# Design review: a minibinder for a Parabacteroides RelE/ParE toxin

The target is a type II toxin-antitoxin system RelE/ParE family toxin from Parabacteroides.

Target sequence: MKEKDIVLLRRIVHTEEYDRFYSLLTPGAQKKIDWSLMLIESIQILSAKIVKKLVNTSFYELRVSQDNEYRIILFAIDKTNLLEAEKVLLLNGFVKKSTKDYKREIKKAEKLLNDYIDGNNK

Starting binder: MRISTKKEKRILILAFREAVKMLQENGLSAGDAAKAVKEILKKNGVDYSEKDIDLIEFFLEAQ

Structure prediction before any mutation:
Amino acid sequence: MKEKDIVLLRRIVHTEEYDRFYSLLTPGAQKKIDWSLMLIESIQILSAKIVKKLVNTSFYELRVSQDNEYRIILFAIDKTNLLEAEKVLLLNGFVKKSTKDYKREIKKAEKLLNDYIDGNNK
Amino acid sequence: MRISTKKEKRILILAFREAVKMLQENGLSAGDAAKAVKEILKKNGVDYSEKDIDLIEFFLEAQ
Repeated sequence: MKEKDIVLLRRIVHTEEYDRFYSLLTPGAQKKIDWSLMLIESIQILSAKIVKKLVNTSFYELRVSQDNEYRIILFAIDKTNLLEAEKVLLLNGFVKKSTKDYKREIKKAEKLLNDYIDGNNK
Repeated sequence: MRISTKKEKRILILAFREAVKMLQENGLSAGDAAKAVKEILKKNGVDYSEKDIDLIEFFLEAQ
């Protein structure tokens, strides 16, 4: 394919917390996450079945069903709307077992985001 | 199929975008759109397994 440059819509940035979570997953779960991230980079409209806004937060969740119900918390760095964002931060991941998991994991995501912002402000 | 290679990833992204158009604009099924992706991969010499096509169809169905 001569002279065809693919234009990615969104760049994905990893945190160390995300990388640690990812490293502990089964190969099948990792492959599904890899595909989901490729979609986030590449397609304009993301299905709520894959990526959904977390109500009353600044975050989105990536939803992956494999051997467990995995959730990865995302932040759109340069826009409030993920669909318009050009840079997306992967914060923490977890296995969803109850709605209580969200309160704890959102609080962790807020701390991770603040740490990321502080590190990049210098 | 390895998403990590630059060439294969680019071909897959272009094929997947075309398949999404088939679903949304032309009313094709996810199965028919996945077959179209399969033909694009084959035409471009990208090795794939049937499990790769199953994942493609799964993600197209999610659209």

All structures and binding effects here are computed predictions, not measurements.

## Contacts along the binder's first and third helices

The first variant is M1R+L14I. The binder's Met1 rests on target Trp35, and its Leu14 on target Ile6. Placed in the starting design, the pair shifts predicted binding unfavorably. No reliable bound structure emerges, so neither replacement can be singled out.

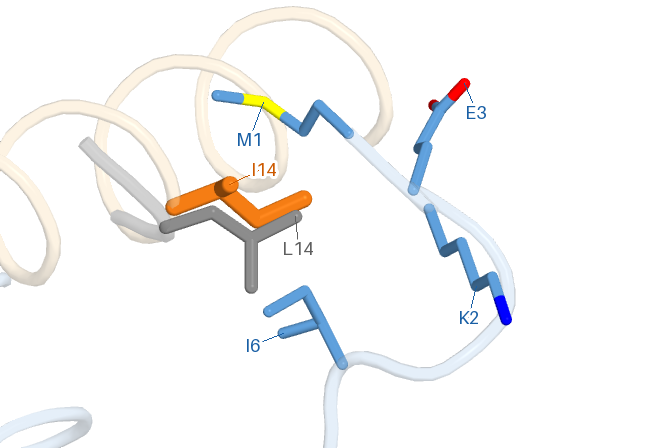
L14I near target Glu3 and Ile6, with the old side chain gray, the new one orange and target residues blue. Dashes in these pictures mark polar contacts in a single prediction; the description keeps to bonds found in a majority of the models.

K9E+Q63H changes Lys9, which forms a salt bridge with target Glu41, and the terminal Gln63, which grazes a hydrophobic patch. With both, the binder is predicted to grip much worse. Its placement is uncertain, but Glu9 would plausibly repel Glu41.

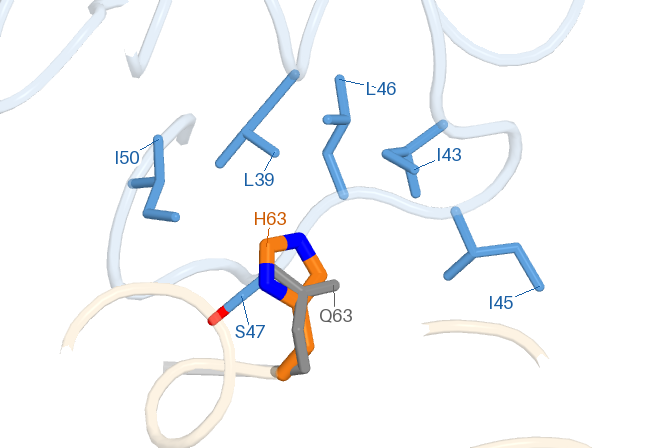
Q63H beside target Leu39, Ile43, Ile45 and Ile50.

In F16Y+F58E, the outgoing Phe16 lies against target Leu39 and Ile43, and Phe58 against target Lys32. I'd call the pair a predicted loser for binding. The model settles on no clear arrangement; adding polarity at either packing site may be the cost.

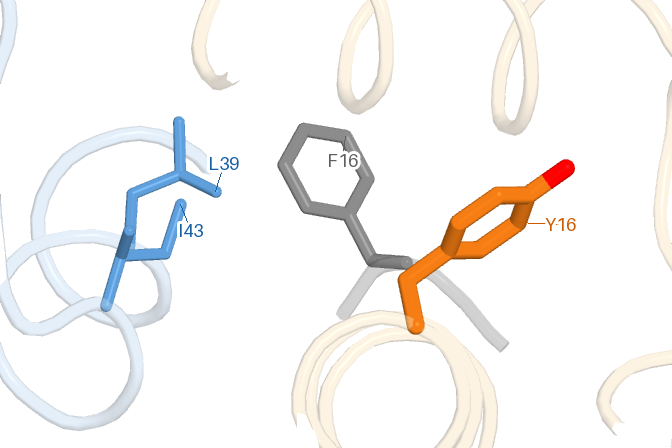
F16Y with target Leu39 and Ile43.

D52L replaces the third-helix aspartate that pairs with target Lys31. This variant is modeled to engage far less strongly than the starting design. It has no dependable bound structure, but as a lone replacement it suggests that the salt bridge matters.

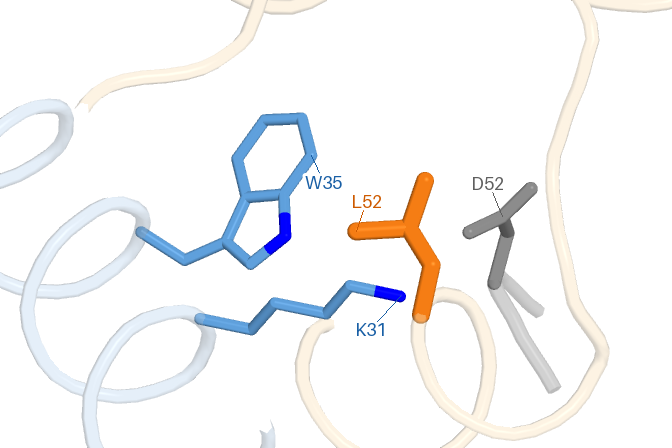
D52L with target Lys31 and Trp35.

I13H+L55V alters Ile13, which touches target Ile6, Met38 and Ser42, and Leu55, which touches target Lys31, Lys32 and Trp35. Set against the starting design, its computed binding is far inferior. The new contacts are unresolved, though polar histidine or shorter valine could each spoil hydrophobic packing.

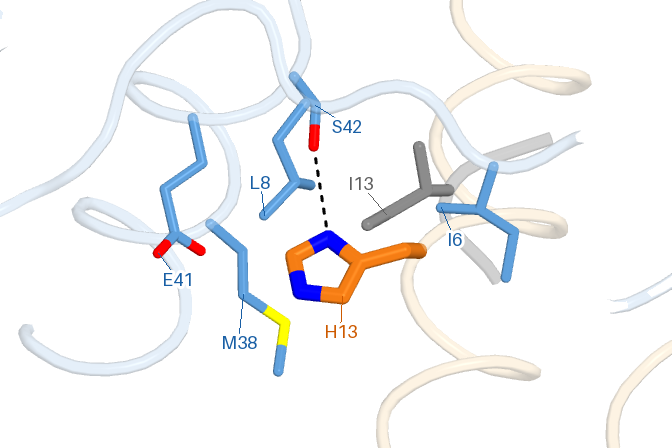
I13H among target Ile6, Met38 and Ser42.

A62S adds a hydroxyl to Ala62, which sits on target Ile50 and makes a backbone hydrogen bond to target Ser47. The replacement moves predicted binding in an unfavorable direction. Ser62 loses both contacts and meets target Lys49 instead, perhaps because a hydroxyl suits Ile50 poorly. The starting design remains the best so far.

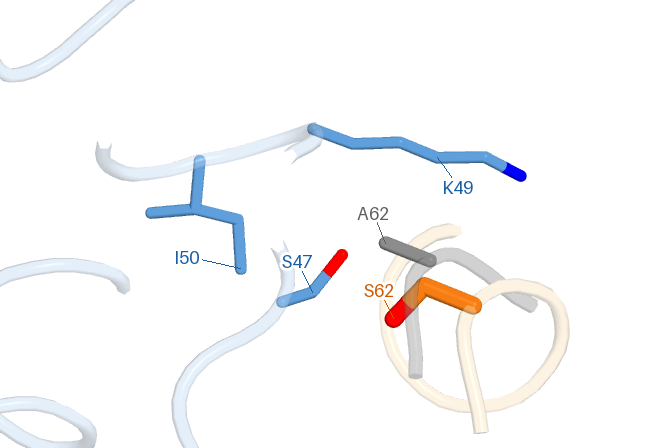
A62S near target Ser47, Lys49 and Ile50.

## The N-terminal loop and the surface around target Trp35

I3Y+S4Y changes two loop residues: Ile3 leans on target Trp35 and Met38, while Ser4 has no lasting contact. With these tyrosines, the binder is expected to grip better, and it becomes the best design so far. Their own contacts explain little, as Tyr3 only brushes target Lys31 and Tyr4 finds no steady partner. The gain may come from rearranging the loop: binder Met1 now touches target Met38 and makes a backbone hydrogen bond to target Asp34, while binder Arg2 bonds to target Gln30.

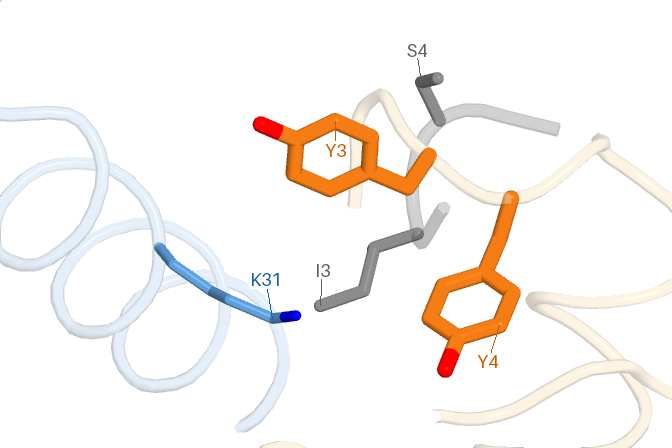
I3Y+S4Y near target Lys31, with the old binder laid onto the new pose.

F16L+L55M replaces Phe16, on target Leu39 and Ile43, and Leu55, on target Lys31, Lys32 and Trp35. I'd call it a heavy loser in predicted binding against the new best design. Leu16 contacts target Trp35, Met38 and Leu39 but leaves Ile43, and Met55 leaves Lys31. Both new loop hydrogen bonds vanish, suggesting that helix packing influences how the loop sits.

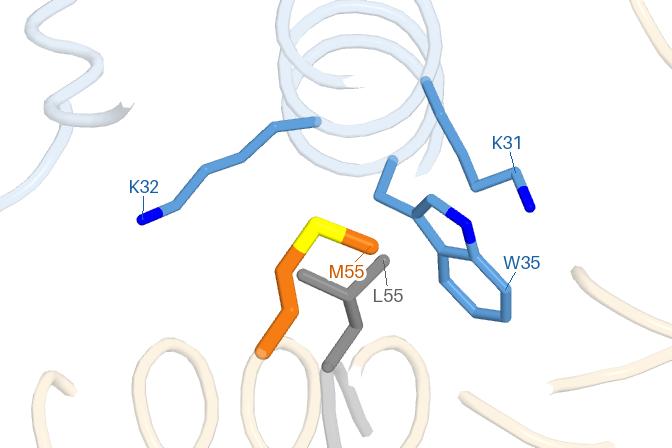
L55M with target Lys31, Lys32 and Trp35.

R17L+D52L removes Arg17, which hydrogen-bonds to the backbone of target Val7 and Ser42, and Asp52, the partner of target Lys31. Modeled engagement is far weaker than for the best design so far. No trustworthy complex results. Leucine can make neither polar interaction, but D52L is already harmful alone, so Arg17's share is unknown.

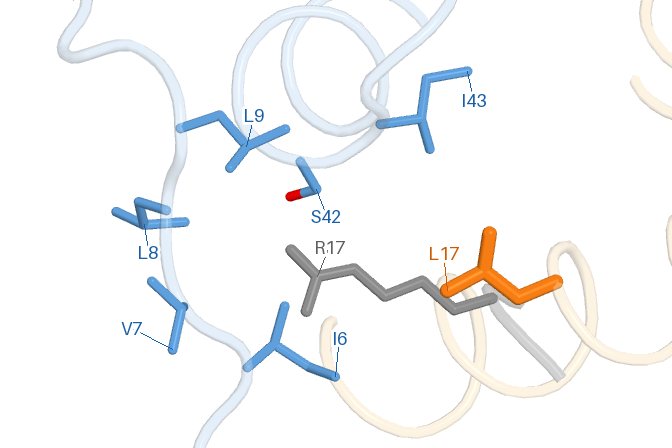
R17L near target Val7 and Ser42.

M1Q+R10L changes Met1, now against target Asp34, Trp35 and Met38, and Arg10, against target Ile6. Compared with the best design so far, predicted binding is inferior. Gln1 only skims target Tyr22 and Asp34, Leu10 touches target Glu3 and Ile6, and binder Tyr3 gains target Pro27 and Gln30. Those gains may not repay the loss of methionine's packing or arginine's charge.

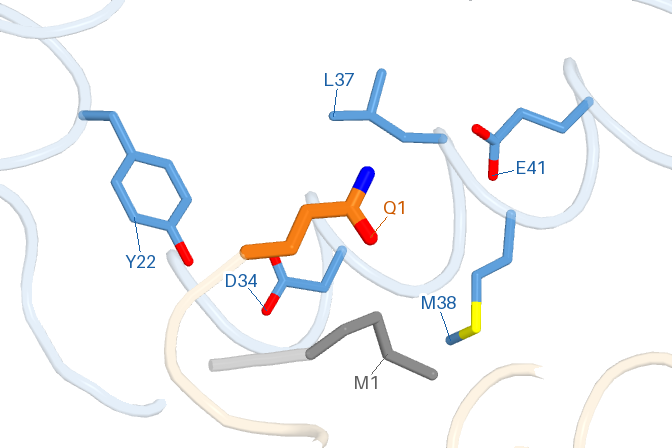
M1Q near target Tyr22, Asp34 and Met38, with the old binder laid onto the new pose.

R2K+I56E replaces Arg2, which bonds to target Gln30 and pairs with target Asp34, and Ile56, which lies on target Trp35. In the best design so far, the pair shifts computed binding sharply for the worse. The bound arrangement is unclear. Since lysine preserves the charge, glutamate beside the tryptophan ring is the likelier cause.

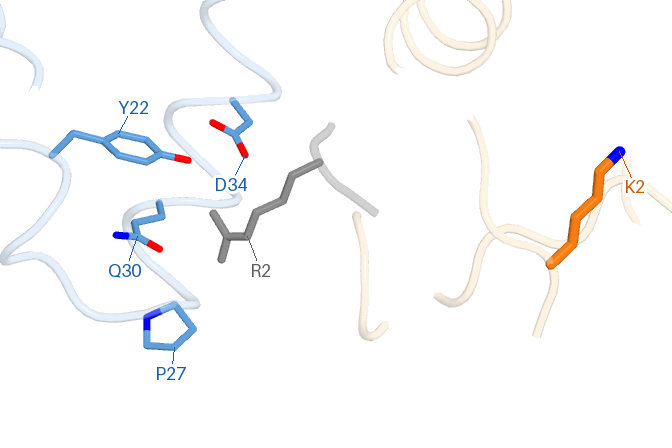
R2K near target Gln30 and Asp34, with the variant laid onto the earlier design's pose.

L55Y+A62L enlarges Leu55, on target Lys31, Lys32 and Trp35, and Ala62, by target Ser47 and Ile50. With these, the binder's predicted grip is much worse. Tyr55 keeps Lys32 and Trp35, while Leu62 touches target Lys49 and Ile50 without the Ser47 bond. The loop's hydrogen bonds to target Asp34 and Gln30 also go, so added bulk may unseat the binder.

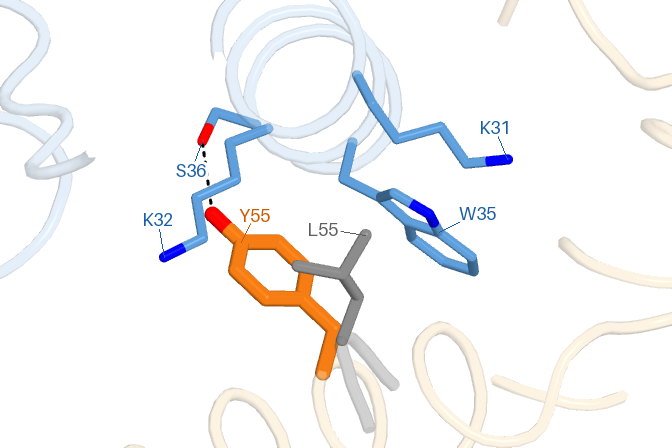
L55Y with target Lys31, Lys32 and Trp35.

M1N+F16L shortens Met1, on target Asp34, Trp35 and Met38, and Phe16, on target Leu39 and Ile43. I'd call this a large predicted loss for binding. Both new residues make only glancing contact, and binder Phe58 and Phe59 lose target Lys32 and Ser36, respectively. Both variants containing F16L fare badly, hinting that the ring matters, though neither isolates it.

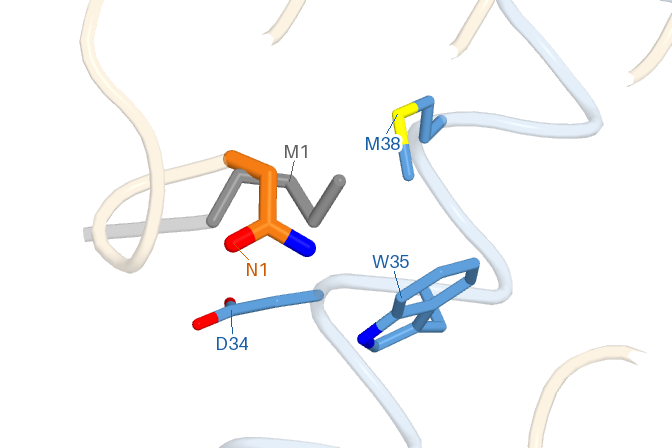
M1N beside target Asp34, Trp35 and Met38.

M1S+R2S trims that same Met1 along with Arg2, the partner of target Gln30 and Asp34. The variant is predicted to engage more strongly than the best design so far, and both serines are carried forward. They only lightly touch target Tyr22, with Ser2 also near Asp34. The binder shifts position: its Tyr3 gains a backbone hydrogen bond to Tyr22 and rests on target Pro27 and Gln30, while its Lys9 loses target Glu41. Smaller residues may give the loop room to settle differently.

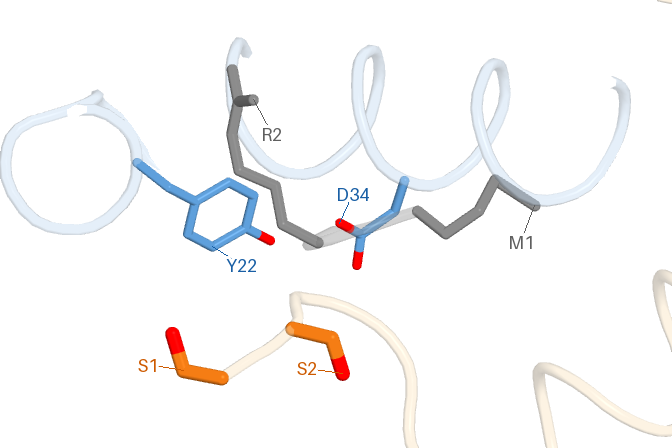
M1S+R2S near target Tyr22 and Asp34, with the old binder laid onto the new pose.

## The hydrophobic center and its charged rim

L55F replaces Leu55, which in the shifted complex touches target Trp35, Ser36, Leu39 and Ile50. Set against the best design so far, its computed binding is far superior, and it is kept. Phe55 spans target Lys32, Trp35, Leu39 and Ile50. Binder Ser1 gains a hydrogen bond to target Asp19, and the Lys9 salt bridge returns. A broad nonpolar ring probably fills this site better. The earlier tyrosine is no clean comparison, since it carries a hydroxyl, comes with A62L and precedes the shift.

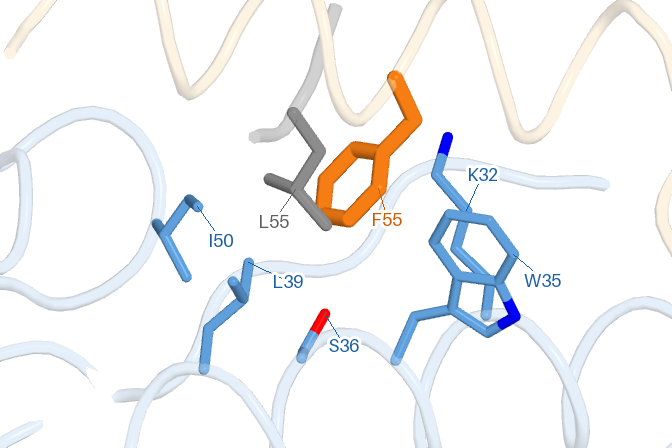
L55F among target Lys32, Trp35, Leu39 and Ile50.

L12K+F58N changes Leu12, on target Trp35 and Met38, and Phe58, now on target Lys49. Added to the best design so far, it shifts predicted binding very unfavorably. Lys12 keeps the same neighbors, Asn58 has no stable contact, and the loop loses bonds to target Asp19 and Tyr22. A charge on hydrophobic surface and the missing ring could both contribute.

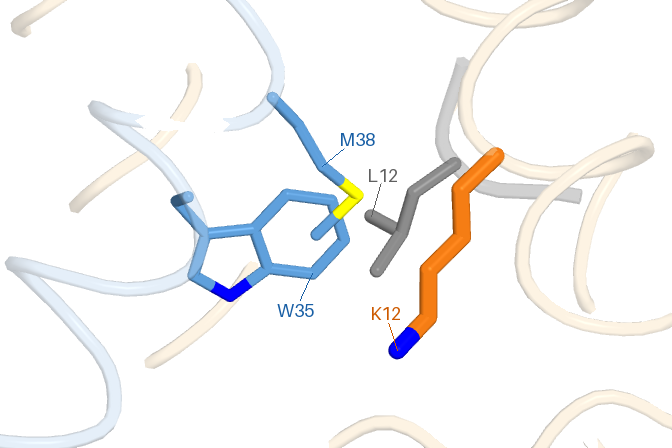
L12K with target Trp35 and Met38.

R10L+D52L replaces Arg10, which touches target Glu3 and Ile6 and bonds to the backbone of target Lys4, and Asp52, which pairs with target Lys31 and touches target Trp35. With both leucines, the modeled grip is far worse. Leu10 retains only Ile6, Leu52 lies against target Lys31, Lys32 and Trp35, and binder Tyr4 loses its hold on target Trp35 and Met38. Nonpolar contact apparently cannot substitute for the lost polar interactions.

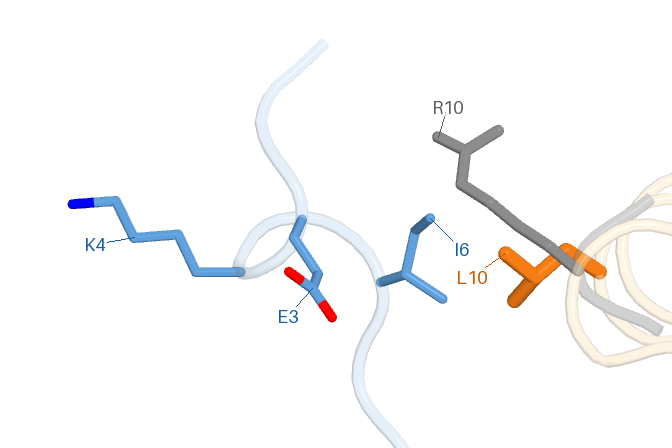
R10L near target Glu3, Lys4 and Ile6.

## The whole interface

The best design overall carries M1S+R2S+I3Y+S4Y+L55F. It is predicted to bind far better than the start, with a confidently modeled interface.

Final sequence: SSYYTKKEKRILILAFREAVKMLQENGLSAGDAAKAVKEILKKNGVDYSEKDIDFIEFFLEAQ

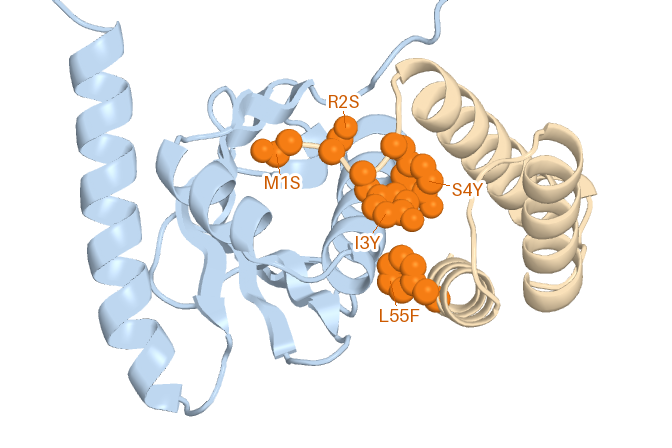
The final complex, with the target pale blue, the binder pale orange and side chains that differ from the start as orange spheres.

The predictions favor hydrophobic cover over target Trp35, Met38, Leu39, Ile43 and Ile50, supplied by binder Leu12, Ile13, Phe16, Phe55, Ile56 and Phe59. Phe55 has the most direct support, while Phe59 is never varied. Around this center they favor an acid at binder position 52 for target Lys31 and, less certainly, Lys9 for target Glu41 and arginines at 10 and 17 for the target backbone. In the loop, they favor serines at 1 and 2 together with tyrosines at 3 and 4, and at position 62, alanine.

They disfavor replacing the charged rim with leucine or adding a hydroxyl at 62. On the evidence of paired replacements, they also argue against shrinking Phe16, reversing the charge at 9, or putting polar side chains at 12, 13, 56 and 58.